Design review of a minibinder against a transporting ATPase

The target was a transporting ATPase from Gammaproteobacteria, possibly a single domain of it.

Target sequence: MSCITTIHSAAVLVELFNQCFLDSEYNTCLEGQGEEPIYLPRGGGRDVNTIVFTQDYFSSALHEVSHWCIAGPQRLAQVDYGYWYAPDGRSAAQQALFEKVEVKPQALEWIFHKACACRFRVSADNLMAGMGASSAFKRAILAQVHAYCATGLQARAKHFAAALARYFGGENYLDADAYSPQELDSFA

Starting binder sequence: GMSDEERVEMLKRMIESWLEDMRREGKEDSEDYKMVDEEYAEIKRMQANGASVKYILDMLMLLAREL

The two are predicted to dock like this:
């Protein structure tokens, strides 16, 4: 038994990610301290693909990695700006689309948080409109988590979740019974 | 860099290429194809109805996250 407390820091996530993917067929690194989230494919003087997350936050790093794990080859060949570019809030149409495209990545992010043995929060807040995540969105995320538990994760996600679980000890990340709708409720 | 108009056209080409690839693979009945096709058609309607370049860019950036 270790007497050392495991630290949940973005620097640890950067190191674990880079151990998995930098010197590999993926040739991708994770980098913090960005002003905005962005994915930069290699080329034009860049030797490695780079995922940039904002402000050295643990959950921001997992969020960007979850999107990267799901992204298809056309998306990975392009510079990919994050959806963070709606600082004044989203219209109802924008929010509806956001909730549709975020189900898979946020389900995966929840699995990553479980592997990290830490709590997940749904990223659906529209600060200017004062709206939280809809009940339908939360239900869709839970259903997607159950689908991943039943069928397994895509290759990049499988690799990273295993690395997270080895380091943080969250071994039950593909156990559907470890996930409850109450985990998605607001704390305030 | 690219202007907002250039980004819009790049994203439209990427989405259209993805939809075409899915059709070639016989995946027109998949939920992913239907969702992207329907949302892209709606964004094009918004553009034709005079929505700003920035609003269209934001919608396309959101949709592209599904690809």
């Amino acid at each position: 038994m270790s007497c050392i407390t495991t630290i949940h820091s973005a620097a640890v996530l950067v190191e674990l990610f880079n151990q998995c993917f930098l010197d590999s067929e993926y040739n991708t690194c994770l980098e913090g301290q960005g002003e905005e989230p962005i994915y930069l494919p290699r080329g034009g003087g860049r030797d490695v693909n780079t995922i940039v997350f904002t402000q050295d936050y643990f959950s921001s790093a997992l969020h960007e990695v979850s999107h990267w794990c799901i992204a298809g080859p056309q998306r990975l060949a392009q510079v990919d700006y994050g959806y963070w570019y709606a600082p004044d809030g989203r219209s109802a149409a924008q929010q509806a689309l956001f909730e549709k495209v975020e189900v898979k990545p946020q389900a995966l992010e929840w699995i990553f948080h479980k592997a990290c043995a830490c709590r997940f929060r749904v990223s659906a807040d529209n600060l200017m409109a004062g709206m939280g995540a809809s009940s339908a969105f939360k239900r869709a995320i839970l259903a997607q988590v159950h689908a991943y538990c039943a069928t397994g994760l895509q290759a990049r996600a499988k690799h990273f979740a295993a690395a997270l679980a080895r380091y943080f000890g969250g071994e039950n990340y593909l156990d559907a019974d470890a996930y409850s709708p109450q985990e998605l409720d607001s704390f305030a | 860099g690219m202007s907002d108009e250039e980004r819009v056209e790049m994203l439209k080409r990427m989405i259209e290429s993805w939809l075409e690839d899915m059709r070639r693979e016989g995946k027109e009945d998949s939920e992913d194809y239907k969702m992207v096709d329907e949302e892209y058609a709606e964004i094009k309607r918004m553009q034709a109805n005079g929505a700003s370049v920035k609003y269209i860019l934001d919608m396309l950036m959101l949709l592209a996250r599904e690809l």

Every structure and outcome described here was predicted by computation, and none was measured in an experiment.

1. The short version for S17L: likely worse binding than the starting design. Ser17, on the binder's first helix, had formed a hydrogen bond with target Gln74. Leucine has no hydroxyl to offer that amide and only grazed it, although binder Trp18 now rested against Gln74. A bulkier, nonpolar side chain probably suited this polar spot poorly. The starting design remained the running best.

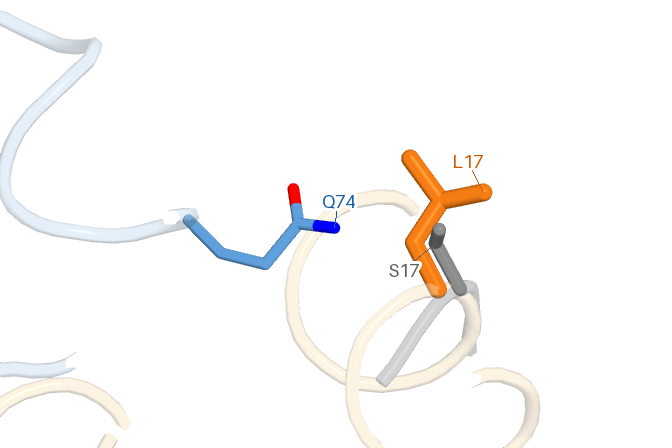
S17L beside target Gln74, with the old side chain in gray, the new one in orange and the target residue in blue. In every panel, a dashed line is a polar contact in that particular model; a bond that most other predictions lack is treated as absent in the text.

2. The R7W+R65D variant of the binder was predicted to engage the target far less strongly than the running best did. Binder Arg7, on the first helix, had only brushed target Tyr81. Binder Arg65, on the third, had lain against target His67 and Arg75, with a hydrogen bond to the former and a backbone hydrogen bond to the latter. The variant could not be placed reliably on the target and was dropped. Aspartate may have been too short to preserve that packing, but the tryptophan could also have contributed.

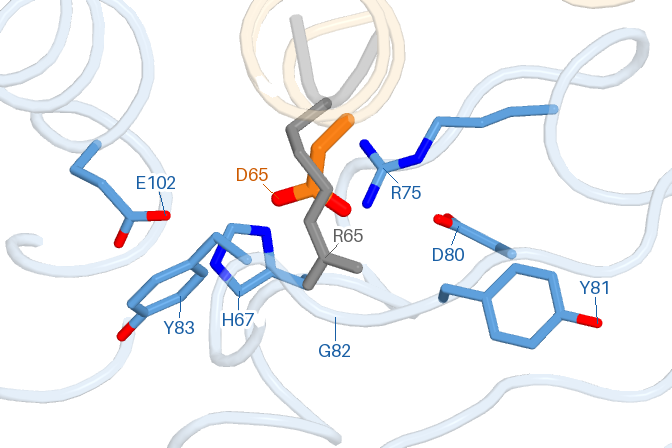
R65D, overlaid on the earlier design's pose, among target residues including His67, Arg75, Asp80 and Glu102.

3. Against the target, the E66M variant was predicted to perform better than the running best. At the end of the binder's third helix, both glutamate and methionine leaned on target Val101. Methionine plausibly made the better neighbor because it can cover a hydrophobic side chain without drawing a charge away from water. Binder Leu62 also gained contact with Val101 while losing its packing against target Gln94. E66M was carried forward.

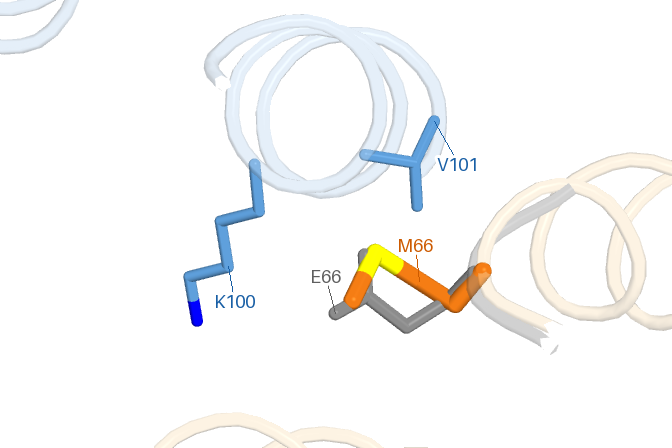
E66M beside target Lys100 and Val101.

4. The short version for D37N: likely no change in binding. Position 37, on the binder's second helix, had no lasting contact with the target as either aspartate or asparagine, which probably made its charge unimportant. A salt bridge appeared between binder Arg65 and target Glu102 without any evident benefit, and the substitution was not kept.

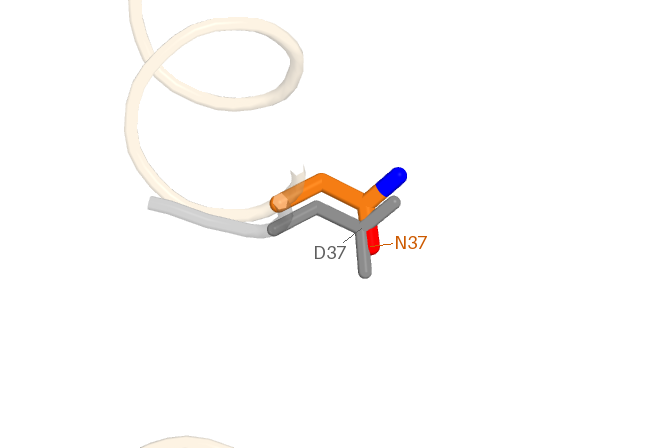
D37N, with no target residue near enough to be shown.

5. The A64G variant was expected to engage the target about as strongly as the running best did. Alanine and glycine at this third-helix position both made only glancing contact with target Arg75, so the methyl group apparently added little. Binder Ser17 lost its hydrogen bond to target Gln74 at no clear cost, suggesting that the penalty for S17L involved more than the loss of that bond. Ala64 stayed.

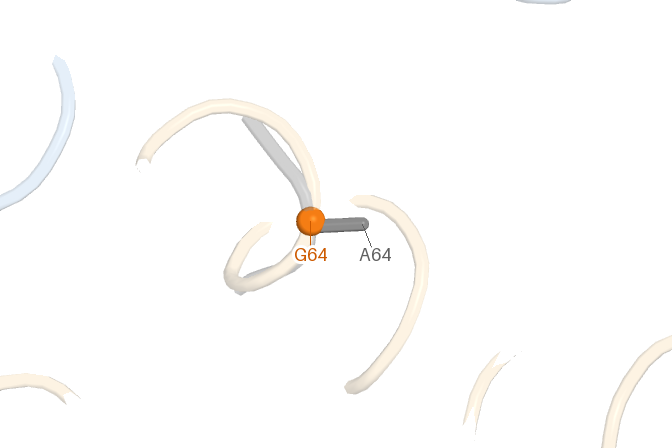
A64G, with no target residue close enough to appear.

6. Against the target, the D58M+L67H variant performed far worse than the running best in the predictions. Binder Asp58, on the third helix, had nestled against target Trp84 and made a backbone hydrogen bond with it. Methionine lost both interactions and merely skimmed target Tyr83, Tyr85 and Gln94. At the binder's tail, histidine preserved the bond from Leu67 to target Gly72, which involved only backbone atoms. Other packing shifted too, with binder Leu62 trading target Val101 for Gln94. Losing Trp84 was a plausible cause, but an effect of the more polar tail could not be excluded. Neither substitution was kept.

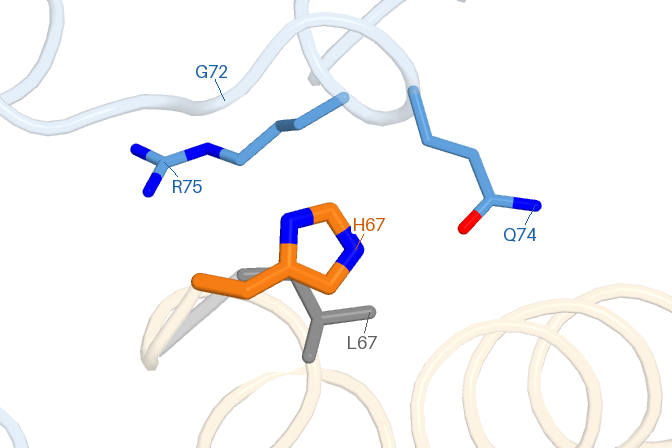
L67H near target Gly72, Gln74 and Arg75.

7. The short version for E39I: likely worse binding. Glu39, on the binder's second helix, had both packed against target Leu97 and formed a salt bridge with target Lys100. Isoleucine retained the packing but could not pair with the lysine, and binder Leu62 slipped off target Val101. The missing charge pair was the simplest explanation, and Glu39 was retained.

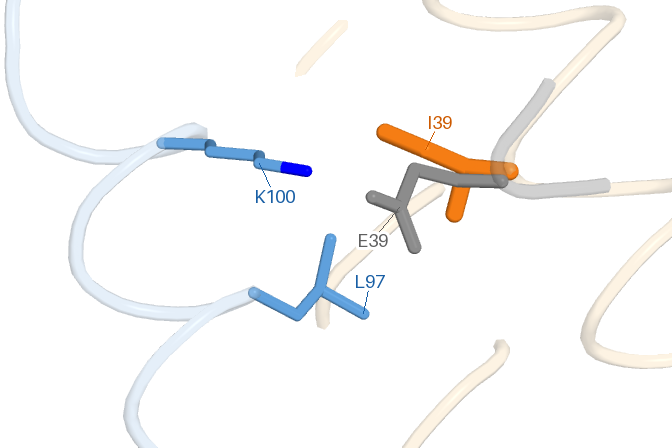
E39I beside target Leu97 and Lys100.

8. The D32M+E39R variant was predicted to engage the target far less strongly than the running best did. Binder Asp32 and Glu39, both on the second helix, had formed salt bridges with target Lys104 and Lys100, respectively. Met32 found no stable partner, while Arg39 kept only the contact with target Leu97. Removing both acids and putting a positive charge near the lysines probably spoiled the electrostatic match, although each substitution's share was unknown. The variant was set aside.

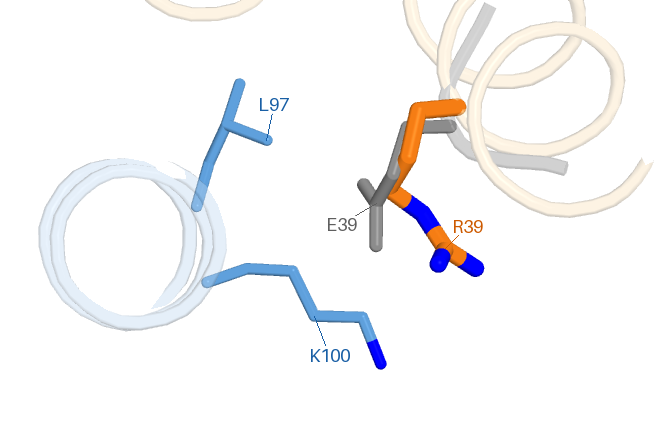
E39R with target Leu97 and Lys100.

9. Against the target, the M14R+Y55E variant was computed to perform on par with the running best. On the binder's first helix, Met14 had rested on target Gln74, whereas arginine lay against target Gln78 and hydrogen-bonded to it. On the third helix, Tyr55 had hydrogen-bonded to target Ser91 and covered target Gln94, both of which glutamate scarcely reached. A gain may have offset a loss, or neither substitution mattered much. The running best was unchanged.

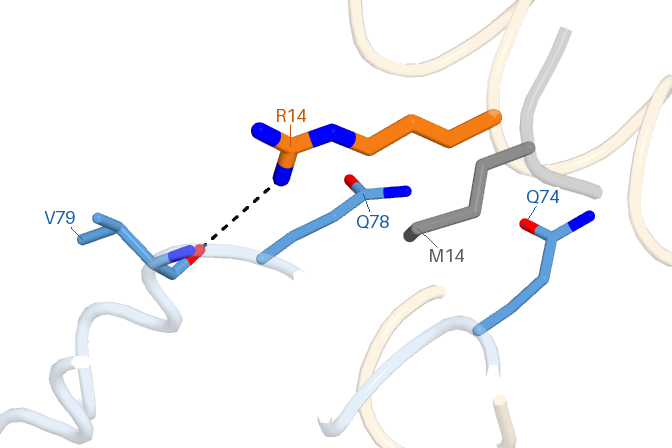
M14R near target Gln74, Gln78 and Val79.

10. The short version for Y55F+R65E: likely no change in binding. Binder Phe55 still lay on target Gln94 but lacked the hydroxyl for bonding to Ser91. Binder Glu65 gave up the arginine's hydrogen bonds to target His67 and the backbone of Tyr81 and Gly82, yet kept the His67 packing and the backbone bond to Arg75. It also touched target Val101 and exchanged one like-charged target neighbor, Arg75, for another, Glu102. An acid was thus tolerated here, so charge reversal alone seemed unlikely to explain R7W+R65D. The pair was not adopted.

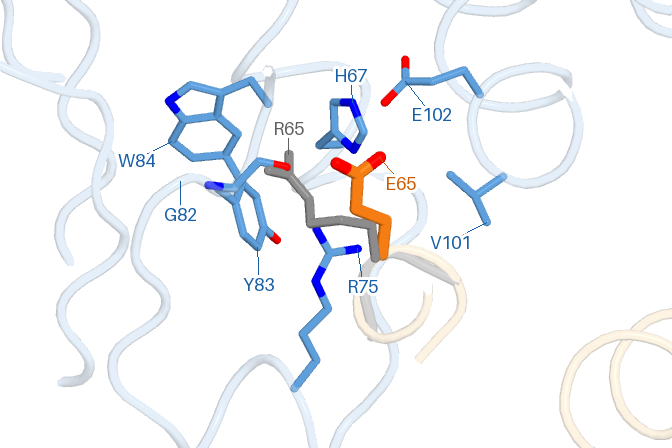
R65E among target residues including His67, Arg75, Val101 and Glu102.

11. The L62F variant was expected to engage the target less strongly than the running best did. Leu62, on the binder's third helix, sat in a hydrophobic patch formed by target Trp84, Leu97, Phe98 and Val101. Phenylalanine stayed on most of this patch but lost Val101 and met target Arg90 instead. Since both side chains are nonpolar, the size or flat shape of the ring was the probable difficulty. The variant was dropped.

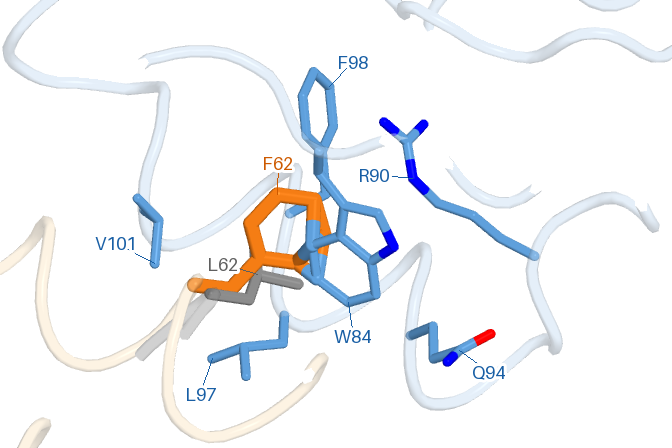
L62F among target Trp84, Arg90, Gln94, Leu97, Phe98 and Val101.

12. Against the target, the M59Q variant was predicted to perform worse than the running best. Both side chains at this third-helix position contacted target Gln94 and Leu97, but a polar amide was presumably a poorer partner for the leucine than methionine had been. Elsewhere, binder Met14 left target Gln74, and binder Tyr55 lost its hydrogen bond to target Ser91, although both losses had been tolerated in other variants. Met59 was retained.

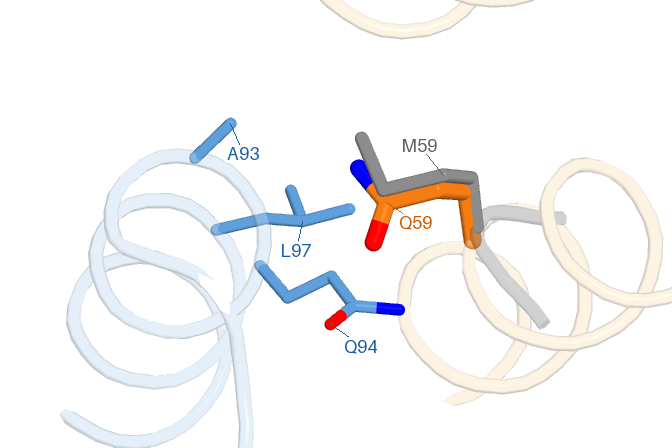
M59Q beside target Ala93, Gln94 and Leu97.

13. The short version for D58L: likely no change in binding. Leucine on the binder's third helix lost the aspartate's backbone hydrogen bond to target Trp84, but stayed against that residue and also reached target Gln94. Neither the charge nor the bond therefore seemed essential while packing remained. Binder Tyr55 gained packing on target Ser91, and binder Leu62 parted from target Val101, with no net effect. Asp58 stayed.

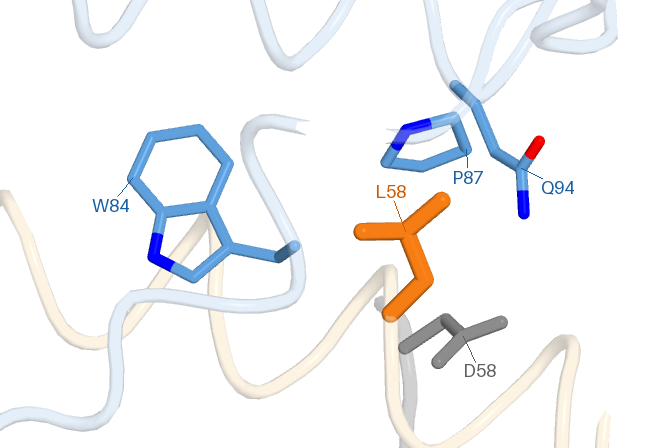
D58L near target Trp84, Pro87 and Gln94.

14. The D21E variant was computed to engage the target about as strongly as the running best did. Asp21, on the binder's first helix, had hydrogen-bonded to target Gln74. The longer glutamate hardly touched that residue, and binder Met14 lost contact with it as well. These interactions apparently contributed little, and the substitution was not carried forward.

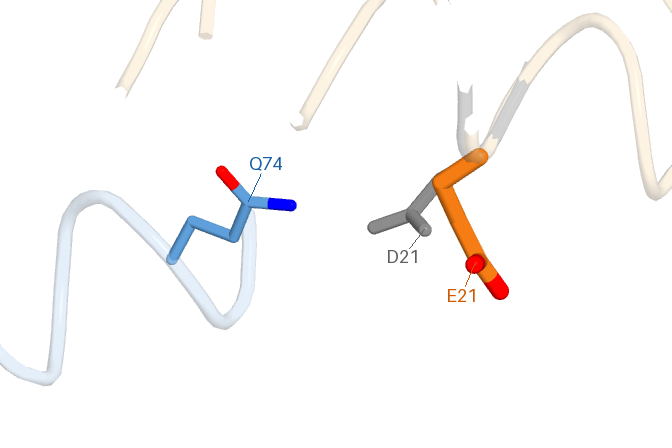
D21E beside target Gln74.

15. Against the target, the R7E+L62P variant performed worse than the running best in the predictions. Binder Glu7 lost the arginine's faint contact with target Tyr81. Binder Pro62 held on to target Trp84 and Leu97 but no longer reached Phe98 or Val101, and binder Arg65 lost its backbone hydrogen bond to target Arg75. Proline lacks the amide hydrogen that a helix relies on, so it may have distorted the third helix as well as covering less of the patch. Its effect was not separated from that of R7E, and both were discarded.

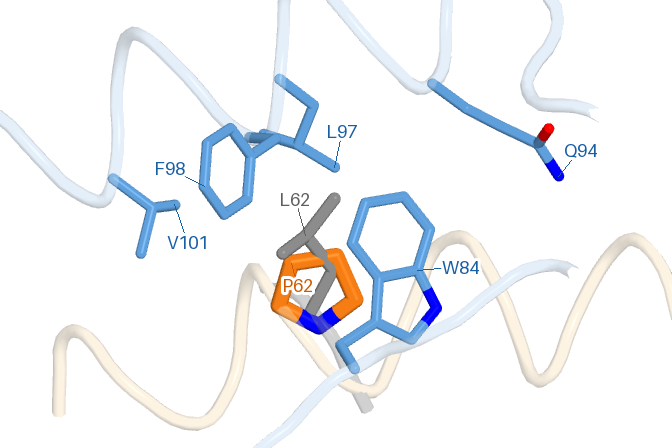
L62P among target Trp84, Gln94, Leu97, Phe98 and Val101.

16. The short version for W18S+D32W: likely worse binding. Position 18, on the binder's first helix, only brushed target Gln74 before and after. Binder Trp32 lay against target Lys104 but could not replace the aspartate's salt bridge. This again pointed to a role for the acids on the second helix, although removing the large Trp18 might also have disturbed the binder's own packing. Neither substitution was kept.

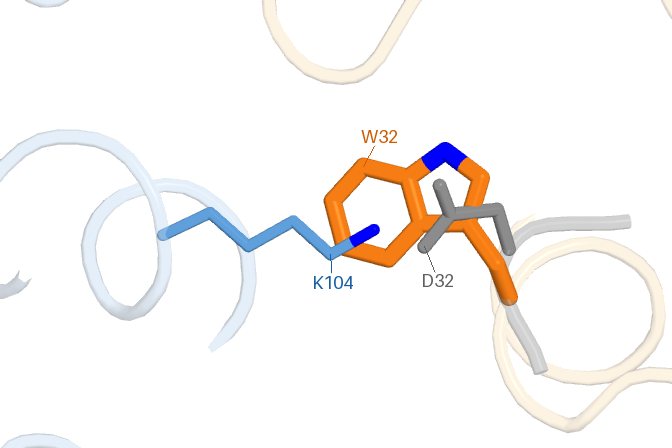
D32W beside target Lys104.

17. The M14R+L62I variant was predicted to engage the target more strongly than the running best did. Binder Arg14 rested on target Gln78, where methionine had contacted Gln74. Binder Ile62 kept target Leu97, Phe98 and Val101 while exchanging Trp84 for Gln94, and binder Tyr55 added packing against target Ser91. Isoleucine matches leucine in size but branches nearer the backbone, which may have fitted the patch better. Neither substitution was tried alone, so the gain belonged to the pair, and both were carried forward.

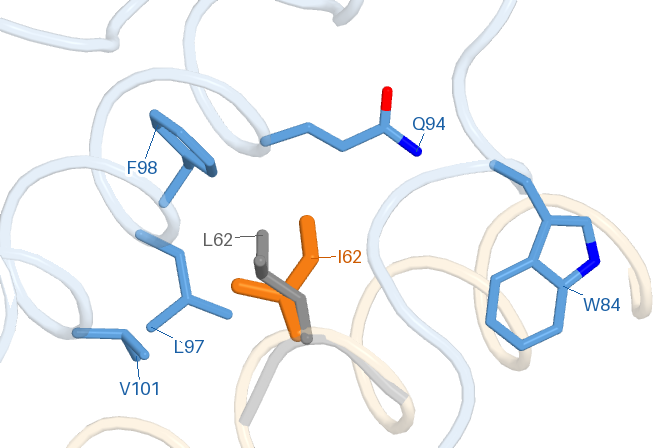
L62I among target Trp84, Gln94, Leu97, Phe98 and Val101.

The best design overall was M14R+L62I+E66M. It was predicted to bind far better than the starting design, and its interface was modelled with confidence.

Final binder sequence: GMSDEERVEMLKRRIESWLEDMRREGKEDSEDYKMVDEEYAEIKRMQANGASVKYILDMLMILARML

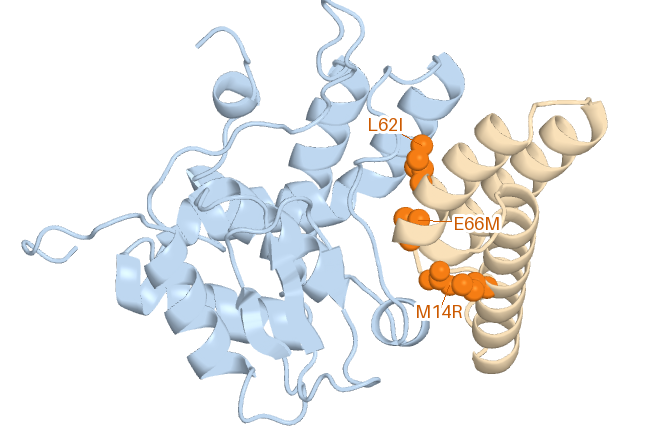
The whole final complex, with the target in pale blue, the binder in pale orange and the side chains of M14R+L62I+E66M as orange spheres.

For this target, the predictions favored a nonpolar face on the binder's third helix, with Met59, Ile62, Leu63 and Met66 covering target Leu97, Phe98 and Val101. Position 62 did best with a medium-sized aliphatic side chain, and methionine was preferred to glutamine at 59 and to glutamate at 66. Beside that patch, they favored acids at binder positions 32 and 39, paired with target Lys104 and Lys100, with the cleaner evidence at 39.

The surrounding positions appeared more forgiving. Binder position 58 accepted aspartate or leucine against target Trp84, and position 65 accepted arginine or, alongside Y55F, glutamate against target His67. The hydrogen bonds from binder Asp21 and Tyr55 seemed dispensable, while the small, polar Ser17 was preferred to leucine opposite target Gln74.

The predictions argued against phenylalanine at binder position 62, added polarity at 59 and removal of the acids facing the target's lysines. Proline at 62, aspartate at 65, methionine at 58 and histidine at 67 also warranted caution, though each was seen only together with another substitution.